Biochemist: The target is beta-microseminoprotein from eels (Anguilliformes).

Target sequence: MGALAGATHCQDIVDKTWHAIGSTWRNSACQDCSCNGCCDGFSTPVSIPDDCMMEFDSKQCEYNVFKKADHTQSCVVLSAVGK

Starting binder sequence: DSNMSIKELVDKIMREEPVKIEKVGDYTIKHYIFRLGNVLYFLTAILDKNGEVVKWVLIAKPLN

Backbone model:
């Protein structure tokens, strides 16, 4: 006899998708998940130079940091966090 | 364009020997100082009892 859905699967609350216990997946918020929880699948810039801006690339699941005046010039990220 | 992602940079720094290692409860805190080009990086990594990195903080100081 199978268990209830919550006993064999868990739901990703961001995507509302169901996943088997023991599996791993990436959700639409770029989190790396298991039924035990999710964590960000990307590094997060905390401080960047004043002449720079940042933009999240949801396809690559990463922040790009570049000059406001020329988006082809990357910037040195002054601080970042991740796991 | 040969820009290194933040993750790649952190991984590169962690290949070096830390300059300081601290133990706080079951956690290990490793500190790194790493120069790449004209930038000095400071990385603090927190490892759990299994040696897995659970968090890191990176600070960059351009040298000019």
């Amino acid at each position: 006899m199978g268990a209830l859905a919550g006993a064999t699967h868990c739901q990703d609350i961001v995507d509302k998708t169901w996943h088997a216990i023991g599996s791993t997946w990436r959700n639409s918020a770029c989190q790396d998940c298991s039924c035990n929880g999710c964590c960000d699948g990307f590094s997060t810039p905390v401080s960047i130079p004043d002449d720079c801006m940042m933009e999240f690339d949801s396809k690559q699941c990463e922040y790009n940091v570049f000059k406001k005046a020329d988006h082809t010039q990357s910037c040195v990220v002054l601080s970042a966090v991740g796991k | 364009d040969s820009n290194m992602s933040i993750k790649e940079l952190v991984d590169k720094i962690m290949r070096e020997e830390p300059v300081k290692i601290e133990k706080v409860g079951d956690y290990t805190i490793k500190h790194y100082i790493f120069r790449l080009g004209n930038v000095l990086y400071f990385l603090t990594a927190i490892l759990d009892k299994n040696g897995e990195v659970v968090k890191w903080v990176l600070i960059a100081k351009p040298l000019n």

Structural biologist: The structures and outcomes here are a model's predictions, unverified by measurement.

Biochemist: Binder loop residue N3 hydrogen-bonds to target S74. Is the N3Y variant a better binder than our reference, the starting design?

Structural biologist: No, they're predicted to be on par, so N3 stays. The tyrosine loses that bond and only grazes target T72, suggesting that the bond contributes little.

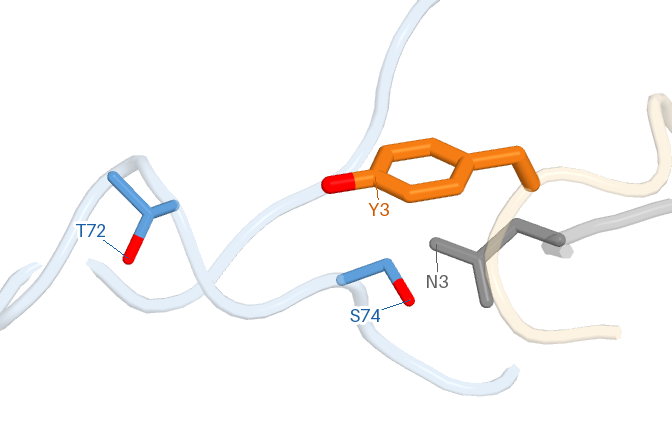
Binder mutation N3Y near target T72 and S74, with the old side chain gray, the new one orange and target residues blue. These views use one predicted model apiece and draw its polar contacts as dashes; the text goes by what most predictions agree on, which may be fewer bonds.

Biochemist: N3S changes the same loop residue, while V57F enlarges a side chain on binder strand 4 that rests against target V81. Does the pair raise, lower or preserve binding?

Structural biologist: It preserves predicted binding, and neither mutation is kept. Serine finds no lasting contact, and phenylalanine still meets V81, apparently gaining little from its bulk.

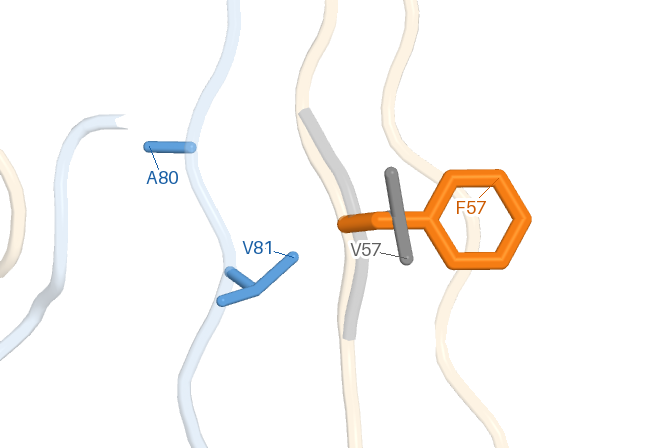
Binder mutation V57F beside target A80 and V81.

Biochemist: Binder V39, on strand 3, contacts target V76. Binder W56, on strand 4, lies against target S43 and A80 through K83, hydrogen-bonding to the backbones of G82 and K83. Good or bad for binding: V39I with W56Y?

Structural biologist: Bad, in the model, so the reference stands. Isoleucine still meets V76. Tyrosine keeps the G82 bond and forms one to S43, but loses the A80 contact and K83 bond. Those losses may matter, though either mutation could be responsible.

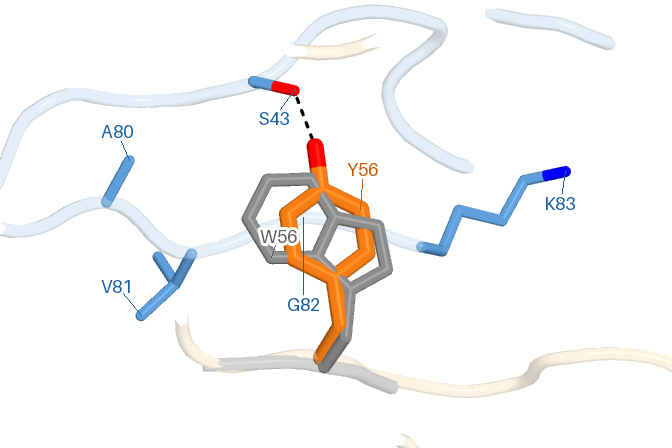
Binder mutation W56Y with target S43 and A80 through K83.

Biochemist: N3W replaces the binder's hydrogen-bond partner for target S74 with a large aromatic. Is this a better binder than the reference?

Structural biologist: No, their computed binding is similar, and N3 remains. Tryptophan lies against target N64 and S74, but that packing may be too superficial to help.

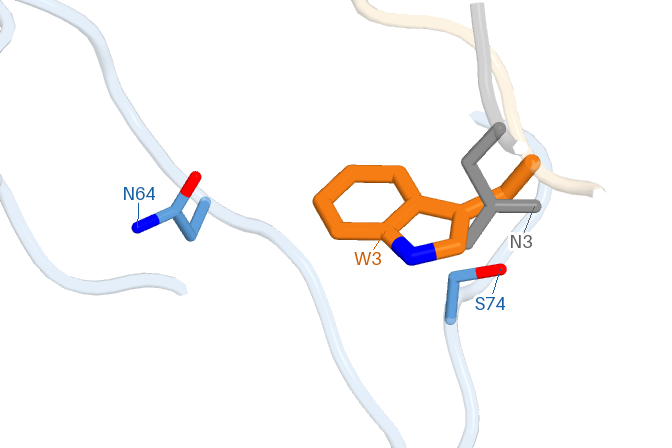
Binder mutation N3W beside target N64 and S74.

Biochemist: On binder strand 4, L58 and A60 form backbone hydrogen bonds with target A80 and L78, respectively, and A60 also nestles against L78. Does L58W with A60N raise, lower or preserve binding?

Structural biologist: It lowers predicted binding sharply, and both are dropped. The model cannot place this binder reliably. Paired strands need their backbones close together, and one or both larger side chains may prevent that.

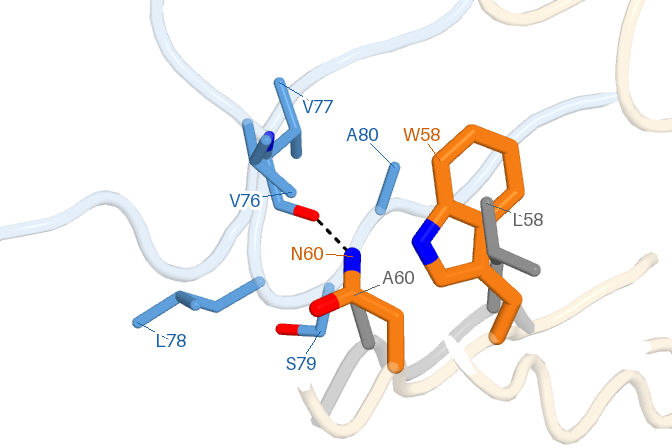
Binder mutations L58W and A60N along target V76 through A80.

Biochemist: Good or bad for binding: W56D with A60I? These remove the binder's ring beside target S43 and A80 through K83, and enlarge its alanine against target L78.

Structural biologist: Very bad, by prediction, so neither is kept. No dependable arrangement emerges. Lost aromatic packing or crowding by the branched isoleucine could each explain it.

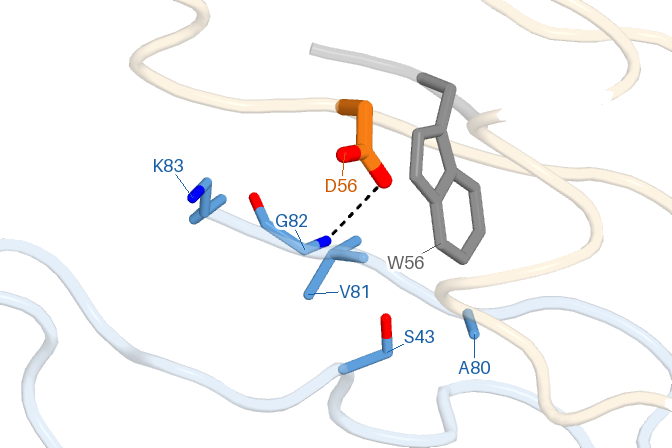
Binder mutation W56D with target S43 and A80 through K83.

Biochemist: In binder helix 1, I6 sits against target S43, V77 and A80, while K7 just brushes S43. Is the variant with I6F and K7L a better binder than the reference?

Structural biologist: No, it's predicted to be far poorer and is set aside. Its placement is uncertain. Phenylalanine may not fit the isoleucine's space, though replacing the charged lysine could also hurt.

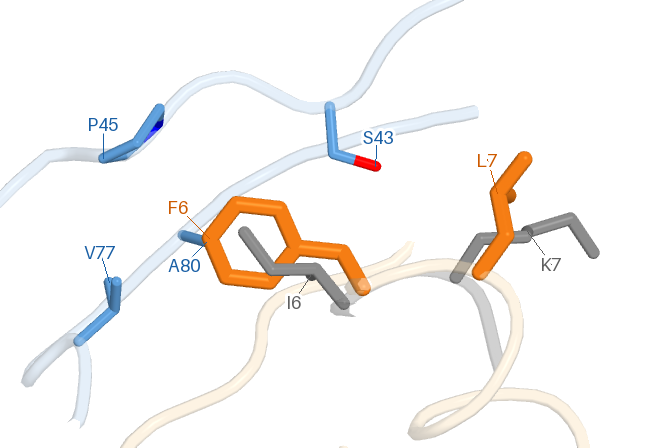
Binder mutations I6F and K7L near target S43, P45, V77 and A80.

Biochemist: Binder Y41, on strand 3, grazes target V76, and binder V57 contacts target V81. Does Y41L with V57T raise, lower or preserve binding?

Structural biologist: It greatly lowers expected binding, so the reference holds. The complex is too uncertain to read contacts from. Threonine may bring an unwelcome hydroxyl to a nonpolar contact, or the tyrosine may support the binder's own fold.

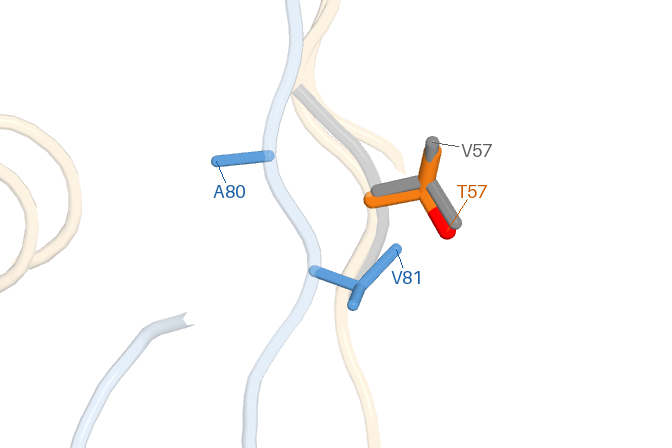
Binder mutation V57T beside target A80 and V81.

Biochemist: Binder loop residue S5 hardly reaches target E62, and K55 on binder strand 4 skims target G82 and K83. Good or bad for binding: S5K with K55Y?

Structural biologist: Good, the model predicts, and this becomes the reference. The new lysine lies against E62 and forms a salt bridge, while tyrosine meets target V81. Charge pairing, added packing and removing a positive charge near K83 could all help, but their shares can't be separated.

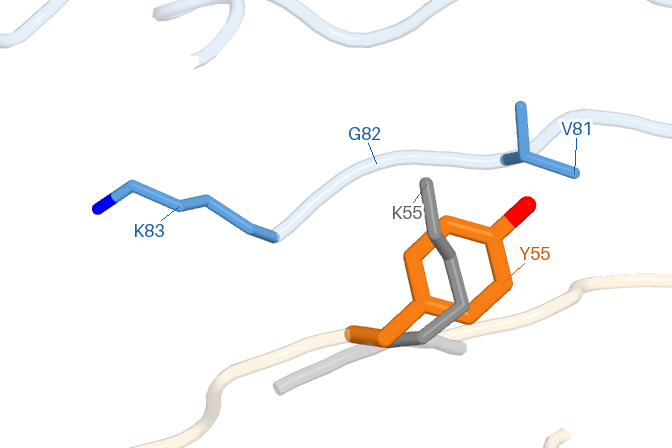
Binder mutation K55Y near target V81, G82 and K83.

Biochemist: Binder loop residue S2 has only a glancing contact with target S74. Is the S2A variant a better binder than the new reference?

Structural biologist: No, they're modelled as about equal, so S2 stays. Alanine makes no consistent contact, and binder W56 loses its bond to the target K83 backbone. Neither interaction appears essential.

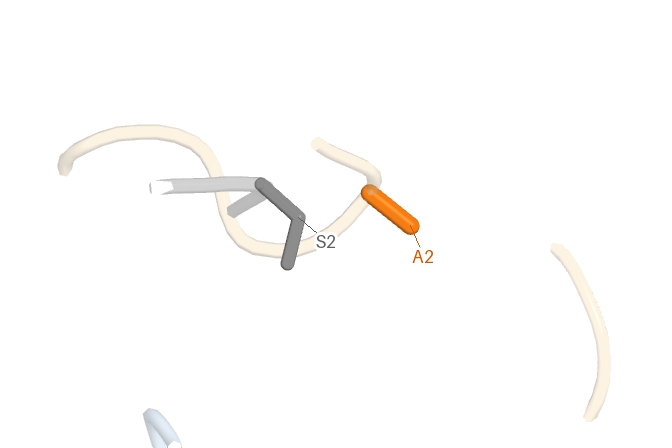
Binder mutation S2A, with the old binder overlaid on the new pose and no target residue near enough to draw.

Biochemist: Binder I6 now contacts target P45 as well as S43, V77 and A80, while V54 on binder strand 4 brushes target K83. Does I6S with V54N raise, lower or preserve binding?

Structural biologist: It lowers computed binding steeply, and both are discarded. Serine only skims S43 and A80, while asparagine remains marginal at K83. Lost hydrophobic packing at position 6 is the likelier cause, although that mutation isn't isolated.

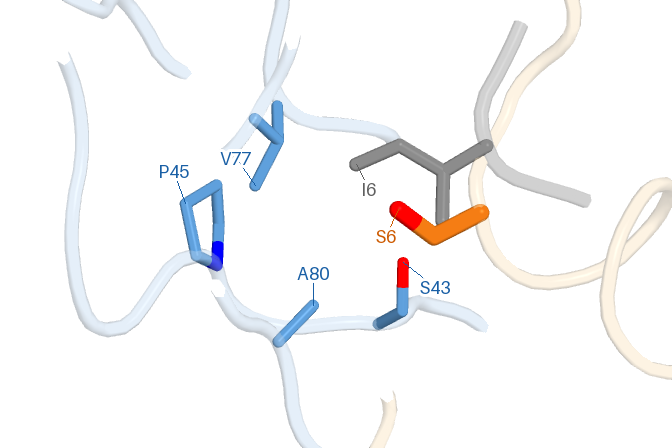
Binder mutation I6S with target S43, P45, V77 and A80.

Biochemist: Good or bad for binding: W56H, which shrinks the binder's ring against target S43 and A80 through K83?

Structural biologist: Good, by prediction, and it joins the reference. Histidine gives up the A80 contact and K83 bond but hydrogen-bonds to S43, retaining the G82 backbone bond and packing along V81 through K83. Binder K5 gains a hydrogen bond to target N64, and binder Y55 shifts from target V81 to G82. A compact polar ring may suit this partly polar site.

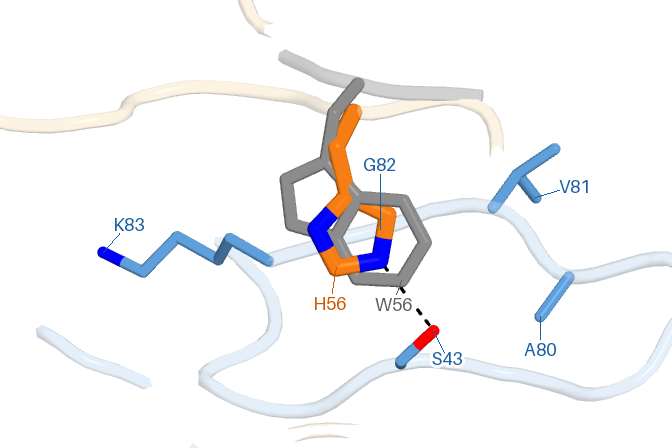
Binder mutation W56H with target S43 and A80 through K83.

Biochemist: Binder N3 now rests against target S74. Is the N3K variant a better binder than this reference?

Structural biologist: No, they're on par in the model, and N3 is retained. Lysine keeps that contact and hydrogen-bonds to the target V65 backbone. The cost of ordering a flexible side chain may offset the bond.

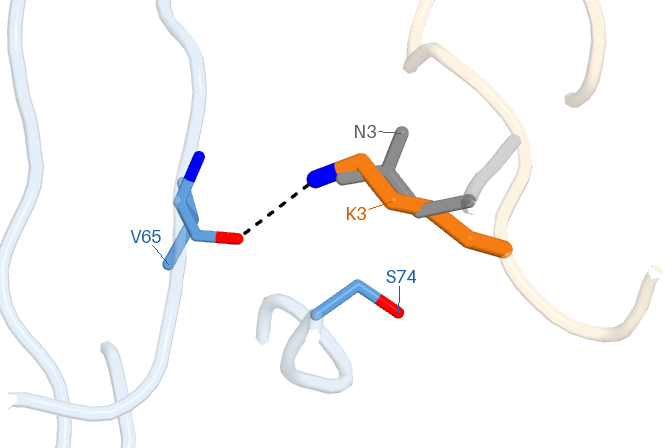
Binder mutation N3K beside target V65 and S74.

Biochemist: N3T alters that same contact, while H56R replaces the binder ring that bonds to target S43 and lies along V81 through K83. Does the pair raise, lower or preserve binding?

Structural biologist: It lowers predicted binding, so neither carries forward. Threonine has no stable partner. Arginine bonds to the target backbone at G82 and K83 but loses the packing and S43 bond. Given the tolerance at position 3, arginine is the likelier cause.

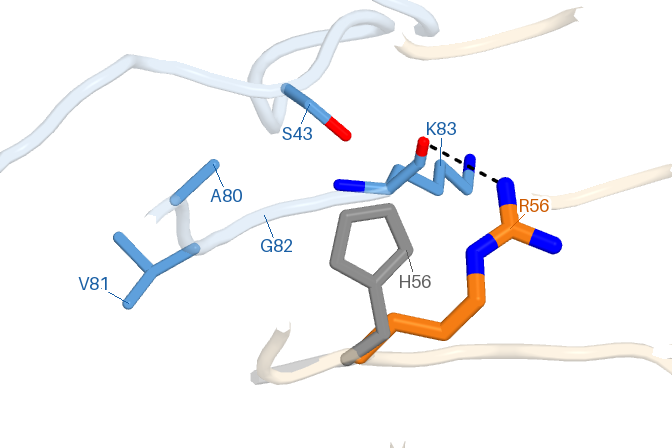
Binder mutation H56R with target S43 and A80 through K83.

Biochemist: Good or bad for binding: H56Y alone, putting a longer ring where the binder's histidine meets target S43 and V81 through K83?

Structural biologist: Very bad, the model predicts, so histidine stays. Tyrosine makes the same contacts, including the S43 bond, so these don't explain the drop. Elsewhere, binder K5 loses its bond to target N64 and binder V57 loses target V81, which binder Y55 regains. The longer ring may nudge the interface out of place.

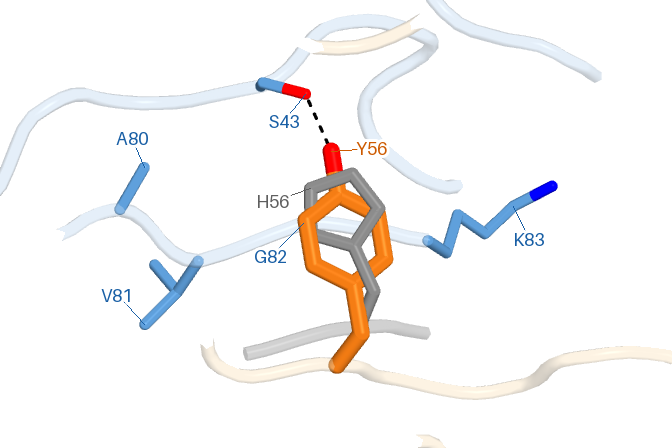
Binder mutation H56Y with target S43 and A80 through K83.

Biochemist: H56D puts a short, acidic binder side chain at that same site. Is this a better binder than the reference?

Structural biologist: No, it's expected to be much poorer and isn't kept. Only the backbone bond to target G82 survives. Aspartate probably offers too little surface to replace the ring, and its charge is costly to shield from water.

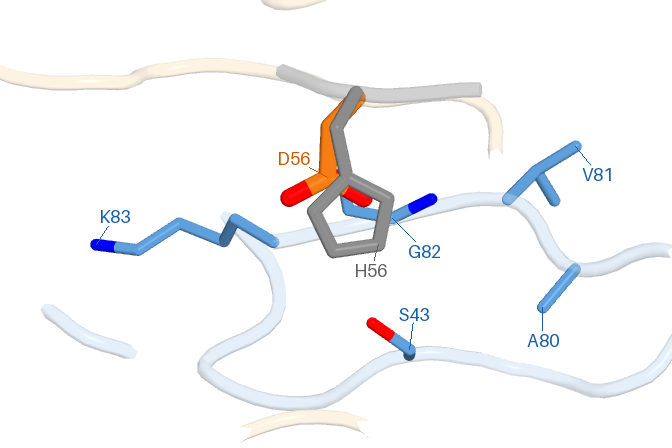
Binder mutation H56D with target S43 and A80 through K83.

Biochemist: Which design is best overall?

Structural biologist: The one carrying S5K, K55Y and W56H. It is predicted to bind far better than the start, with a confidently modelled interface.

Final binder sequence: DSNMKIKELVDKIMREEPVKIEKVGDYTIKHYIFRLGNVLYFLTAILDKNGEVVYHVLIAKPLN

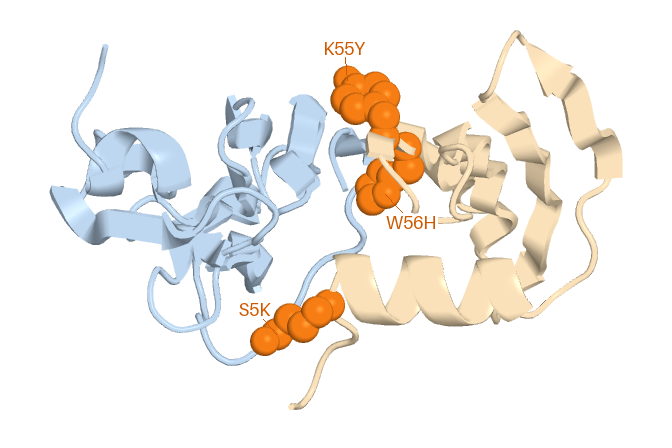
The final complex, with the target pale blue, the binder pale orange and side chains that differ from the start as orange spheres.

Biochemist: What does this target want from a binder?

Structural biologist: The predictions favor strand pairing, with binder positions 56, 58 and 60 bonding to the backbones of target G82, A80 and L78. Nonpolar side chains flank it: binder I6 against target P45, V77 and A80, and binder V39, V57 and P62 against target V76, V81 and L78, respectively. Histidine is the preferred residue tried at binder position 56, ahead of tryptophan. Binder K5, reaching target E62 and N64, is favored together with Y55, while binder position 3 tolerates variety without gain.

The predictions argue against tyrosine or aspartate at binder position 56. With less certainty, because the mutations come in pairs, they also disfavor arginine there, phenylalanine or serine at 6, added bulk at 58 and 60, and Y41L combined with V57T.